Side-chain substitutions in a nanobody against a UPF0311 protein

The starting design is a nanobody (VHH) that sits against strands and neighbouring loops of UPF0311 protein KA514_01465, from Cytophagaceae. All structures and binding effects here are computed, and none was measured.

Target sequence: MELKLFIEAEIILGEVHDLGNRRIVRVMGGKFWSAELNGTILEGGGDWQNILSDGVVEIDTRYTLKTDDGALIYLTNQGLRDGGYMRTFSRFESNDARYAWVNKRLFVSDGAKVDGVVKHKFYEVK

Starting design: QVQLQESGGGLVQPGGSLRLSCAASGSIDSSFVMGWYRQDPGKGRELVALITYRGLTVYAGSVKGRFTISRDNAKNTVYLEMSSLKPEDTAVYYCNAFSTSESDDRYDFWGQGTQVTVSS

Predicted structure:
Amino acid sequence: MELKLFIEAEIILGEVHDLGNRRIVRVMGGKFWSAELNGTILEGGGDWQNILSDGVVEIDTRYTLKTDDGALIYLTNQGLRDGGYMRTFSRFESNDARYAWVNKRLFVSDGAKVDGVVKHKFYEVK
Amino acid sequence: QVQLQESGGGLVQPGGSLRLSCAASGSIDSSFVMGWYRQDPGKGRELVALITYRGLTVYAGSVKGRFTISRDNAKNTVYLEMSSLKPEDTAVYYCNAFSTSESDDRYDFWGQGTQVTVSS
């Protein structure tokens, strides 16, 4: 089993709705890129976080990518954050024939907070 | 603590331009995303534009192409250049600076608001 880099992303988070152990953080926008695929992250997504008693954060993020050539790709991103450790299972969905191959693949991601953004590298699990 | 001081609001005719400024002081650093929100009476506060320390921007769809956000990191100041103003841009405009810590403490600071009125 091998990991192949698919895309990188920078995400701006914003407004927080804090219900104690449940925390909902808005996705305000961002960008994504690779050698062959570029575009923007649409507003309207969010991260439905669950805060565990030991301070670990369960991530449950959802947002839509719009490619520069006009396709939509939906992302779900679920995993754990513990300080500087941020790792997720990722699913991508698209009804665009150019990108529908993502529907049949599993992805993982490596994440970090840098200079006011969340940076992710998404890898296809080969 | 971070203090935000806004300036540049006022009354302008439709099609006109304004430049808003927001100077930040105190414990601001590169982790802060800065930007502008606006609020009409009886409505929720809505995003206008955000800018990161490294210049990544986000705009609300209703202002894209007409408004430009910029940031001077040496002065800790964010600007909003508003052009082609419409009556629906009338609102109180709030400067915002926000950041989160590694322990997920949120640092969220707001200016006092500045009135922008676009009147025919």

Numbering is sequential along each chain. The binder's CDR2 lays L50, T52, L56 and V58 over the target's I12, M28 to K31 and V117, while binder R54 forms salt bridges with target E10 and D115. In CDR1, S30 hydrogen-bonds to target D115. In CDR3, F98 rests on target L13 and G14, D104 pairs with target R81 and K113, and R106 hydrogen-bonds to the target's G14 backbone. Each design alters the binder and is compared with the parent, the best design so far.

Substituting S to H at position 31 and Y to G at position 53 renders the binder much less potent in the prediction. Both original residues graze target D115. The binder now sits differently, with H31 brushing target E43 and G53 making no lasting contact. Glycine may loosen CDR2, but the two effects cannot be separated.

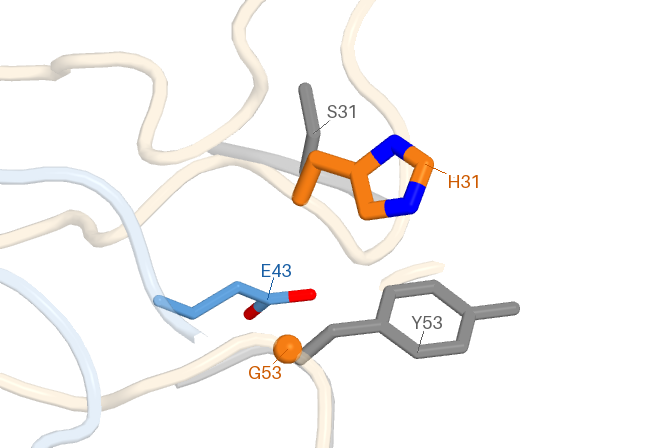
S to H at position 31 and Y to G at position 53 near target E43, with the old binder overlaid on the new pose (old side chains gray, new orange, target blue). These views use one predicted model apiece and draw its polar contacts as dashes; the text goes by what most predictions agree on, which may be fewer bonds.

Per the model, V to I at position 58 with S to D at position 103 moves binding upward. I58 keeps valine's contacts with target M28 and G29 and also reaches I12, so its extra carbon plausibly fills out a hydrophobic patch. Neither residue at 103 holds a steady contact. This design becomes the parent.

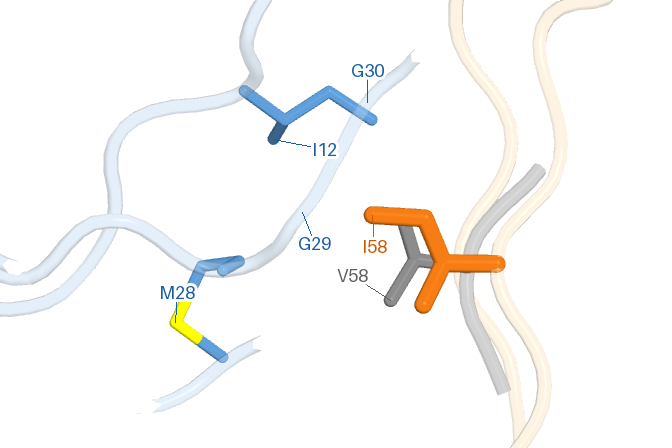
V to I at position 58 beside target I12, M28 and G29.

For I to V at position 58 with D to E at position 105, predicted binding worsens. Valine here touches the same target residues as isoleucine, and position 105 stays free of the target, so the contacts leave the decline unexplained.

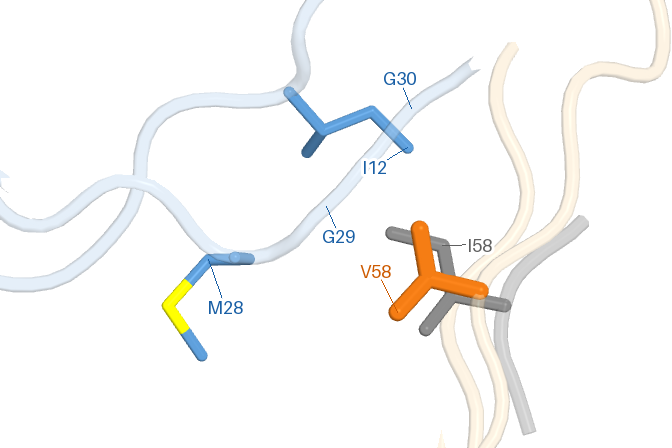
I to V at position 58 beside target I12, M28 and G29.

R to H at position 54 with D to E at position 104 lowers predicted potency. H54 hydrogen-bonds to target D115 and escapes arginine's like-charge approach to target K119. E104 keeps salt bridges to target R81 and K113 and gains a hydrogen bond to Q49, but loses the bridge to R23. Binder F98 and R106 also lose some packing, so the longer acid may displace CDR3.

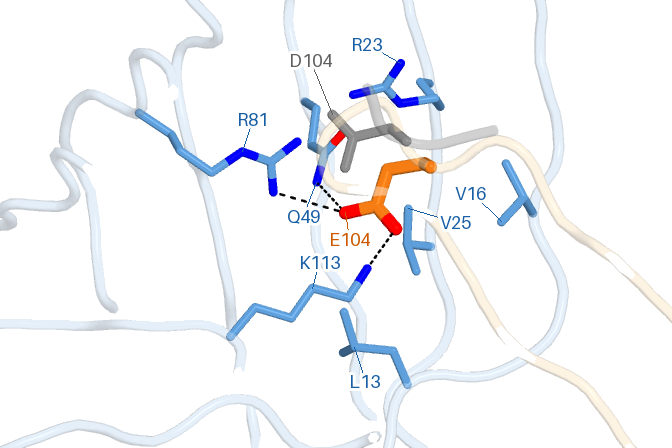
D to E at position 104 among target R23, Q49, R81 and K113.

Modelled binding moves downward after D to L at position 104 and R to N at position 106. Leucine cannot replace the salt bridges to target R23, R81 and K113, and the shorter asparagine no longer reaches target G14 or V16. New contacts from binder F98, T100 and E102 apparently fail to compensate.

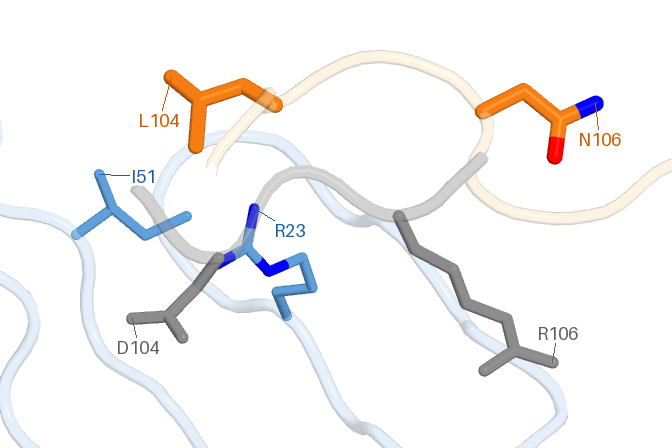
D to L at position 104 and R to N at position 106 near target R23 and I51, with the old binder overlaid on the new pose.

With S to K at position 30 and I to T at position 58, predicted binding worsens sharply. K30 lies against target D115 without serine's hydrogen bond. T58 hydrogen-bonds to the target's M28 backbone but gives up packing on M28 and G29, probably a poor trade on a nonpolar surface.

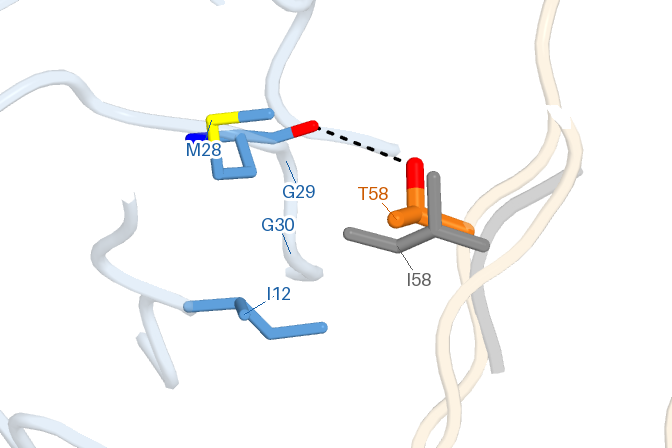
I to T at position 58 beside target I12, M28 and G29.

L to F at position 56 with S to D at position 101 leaves the binder less potent in the model. The ring retains leucine's contacts with target I12, G30 and K31 but loses E10. D101 gains a backbone hydrogen bond to target K113, while binder R106 loses its bond to target G14.

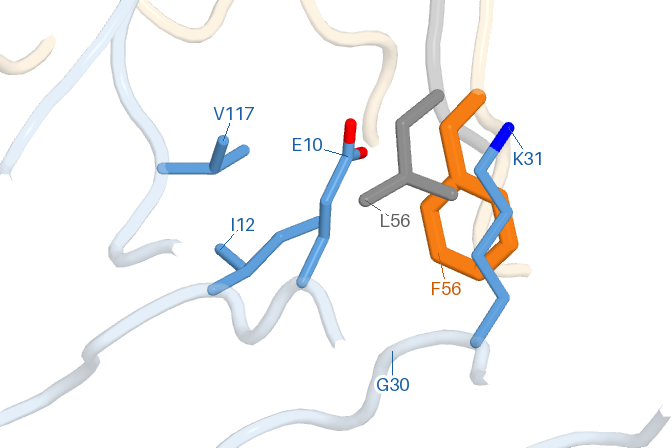
L to F at position 56 among target E10, I12, G30 and K31.

D to E at position 105, this time alone, moves computed binding downward. Neither acid steadily touches the target, yet binder F98 comes away from target L13 and G14, and binder D104 approaches the like-charged target D47. The effect is probably indirect, through loop shape, and could also explain the earlier decline when it accompanied V58.

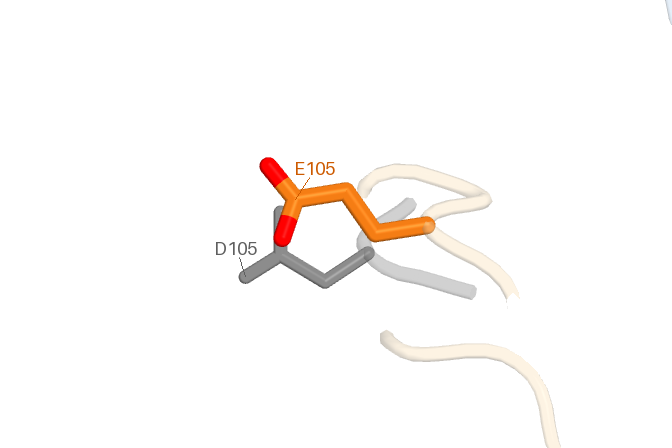
D to E at position 105, with no target residue close enough to draw.

For I to F at position 58 with R to L at position 106, the prediction is far weaker binding. F58 leaves target I12 and G29 to lie on M28 and E43, suggesting that a ring fits this patch poorly. L106 packs on target V16 and D18 but cannot supply arginine's hydrogen bond to G14.

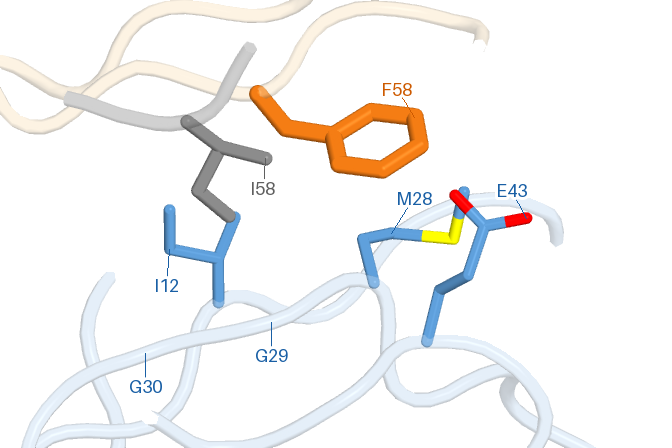
I to F at position 58 near target I12, M28 and E43.

T to I at position 100 renders the binder less potent by prediction. Both residues only graze target K113, so the contacts offer no clear reason.

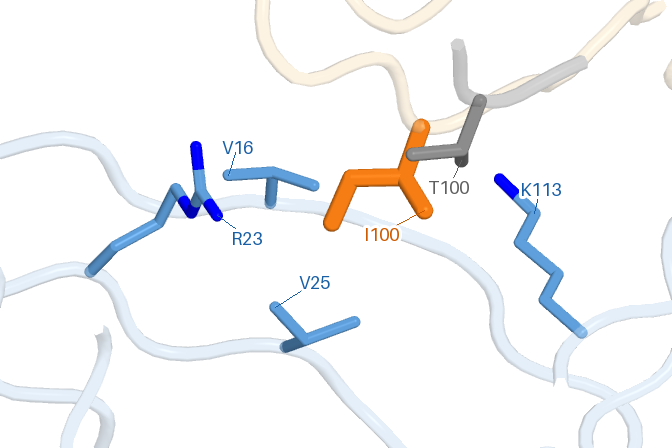
T to I at position 100 near target V16, R23 and K113.

Per the model, binding falls steeply after S to N at position 31 and F to L at position 98. N31 only brushes target G116, while L98 keeps target G14 but loses L13. Binder D104 also loses its salt bridges to target R23 and R81, so the ring at 98 may help seat CDR3.

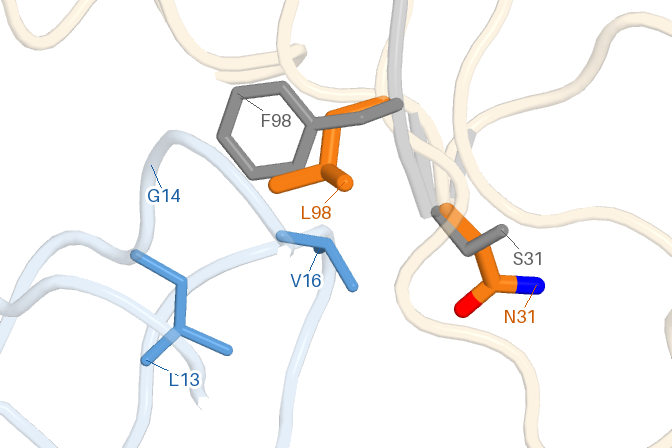
F to L at position 98 and S to N at position 31, with target L13, G14 and V16 and the old binder overlaid on the new pose.

With T to A at position 52, predicted binding improves. Threonine packs on target I12 and V117, whereas alanine scarcely touches them, and binder F98 loses packing too. However, binder L56 now reaches target I11, and binder R54 no longer crowds target K119. The smaller side chain may let CDR2 settle more comfortably. This design becomes the parent.

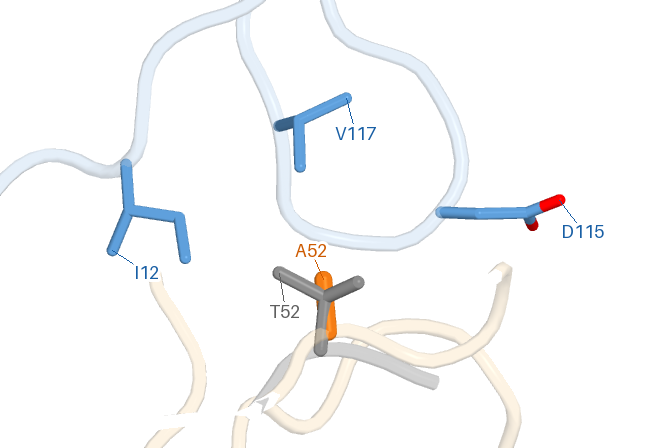
T to A at position 52 beside target I12, D115 and V117.

I to S at position 58 with R to Q at position 106 reduces modelled potency. Like threonine, serine trades packing on target M28 and G29 for a hydrogen bond to the M28 backbone. Q106 touches target V16 but loses the bond to G14.

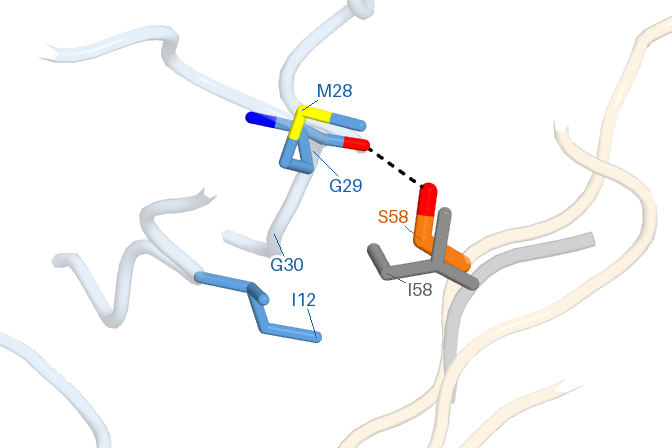
I to S at position 58 beside target I12, M28 and G29.

Computed binding moves upward after F to Y at position 98 and T to I at position 100. Where the parent's phenylalanine makes only glancing contact, Y98 packs on target L13 and G14 and hydrogen-bonds to the L13 backbone. I100 exchanges a hydrogen bond to target K113 for packing on L13. Because I100 alone was unfavourable in an earlier parent, tyrosine may drive the gain, or the pair may cooperate. Both are carried into the new parent.

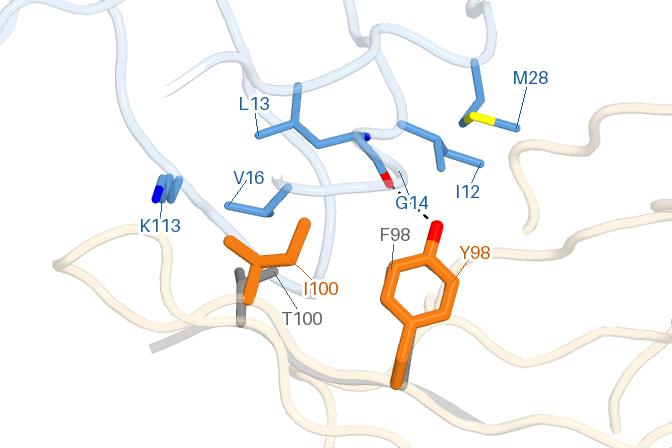
F to Y at position 98 and T to I at position 100 near target L13, G14 and K113.

For L to F at position 56 on its own, predicted binding worsens greatly. The ring gains target G29 but loses E10 and I11. Leucine's branched shape seems to fit between these strands better than a flat ring.

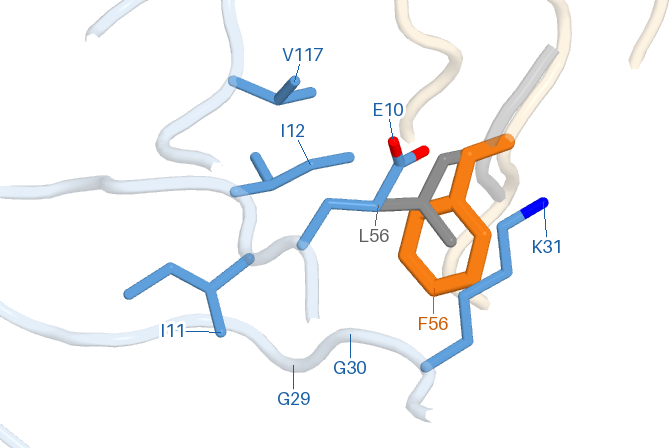
L to F at position 56 among target E10, I11, I12 and G29.

R to D at position 54 with L to V at position 56 makes the binder less potent in the prediction. D54 forfeits the salt bridge to target D115 and brings a negative charge near target E10. The shorter V56 keeps only target I12 and K31. Either loss could contribute.

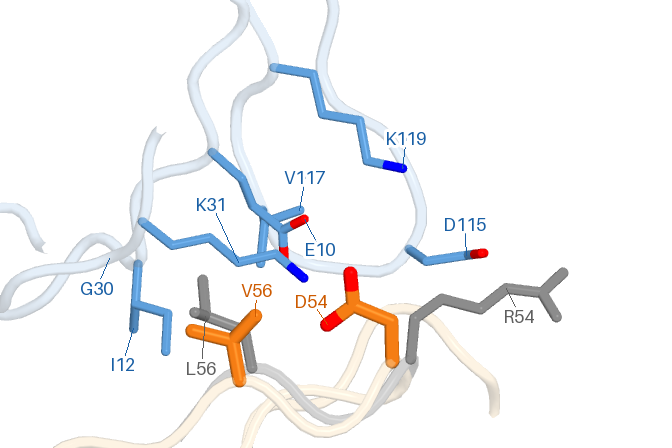
R to D at position 54 and L to V at position 56 near target E10, I12, K31 and D115.

The best design is therefore the last parent, carrying A52, I58, Y98, I100 and D103. It is predicted to bind far better than the start, with a confidently modelled interface.

Final design: QVQLQESGGGLVQPGGSLRLSCAASGSIDSSFVMGWYRQDPGKGRELVALIAYRGLTIYAGSVKGRFTISRDNAKNTVYLEMSSLKPEDTAVYYCNAYSISEDDDRYDFWGQGTQVTVSS

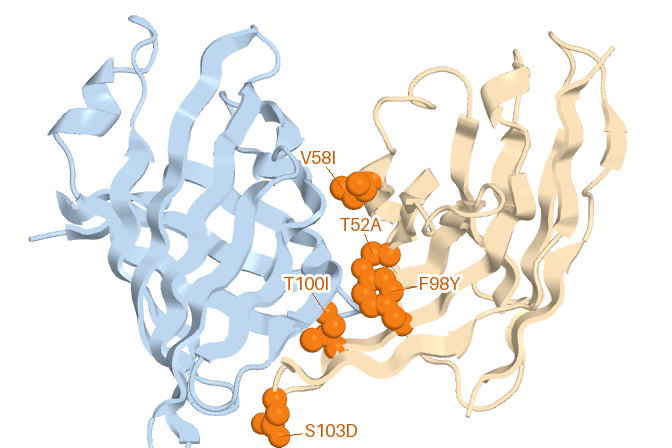
The final complex, with the target pale blue, the binder pale orange and side chains that differ from the start as orange spheres.

Against this target, the predictions favour branched aliphatic side chains over the I12 and M28 to K31 patch: leucine at binder position 56 and isoleucine at 58, with a small alanine nearby at 52. The target's L13 and G14 suit tyrosine at 98 paired with isoleucine at 100, and arginine at 106 to bond with the G14 backbone. Around the rim, they favour aspartate at 104 facing target R23, R81 and K113, and serine at 30 and arginine at 54 facing target D115. Many of these preferences are inferred from paired substitutions. The clearest things to avoid are phenylalanine at 56 and glutamate at 105. With less certainty, the predictions also disfavour a ring or polar side chain at 58, an acid at 54, loss of the charges at 104 and 106, and changes to the binder's S31 and Y53.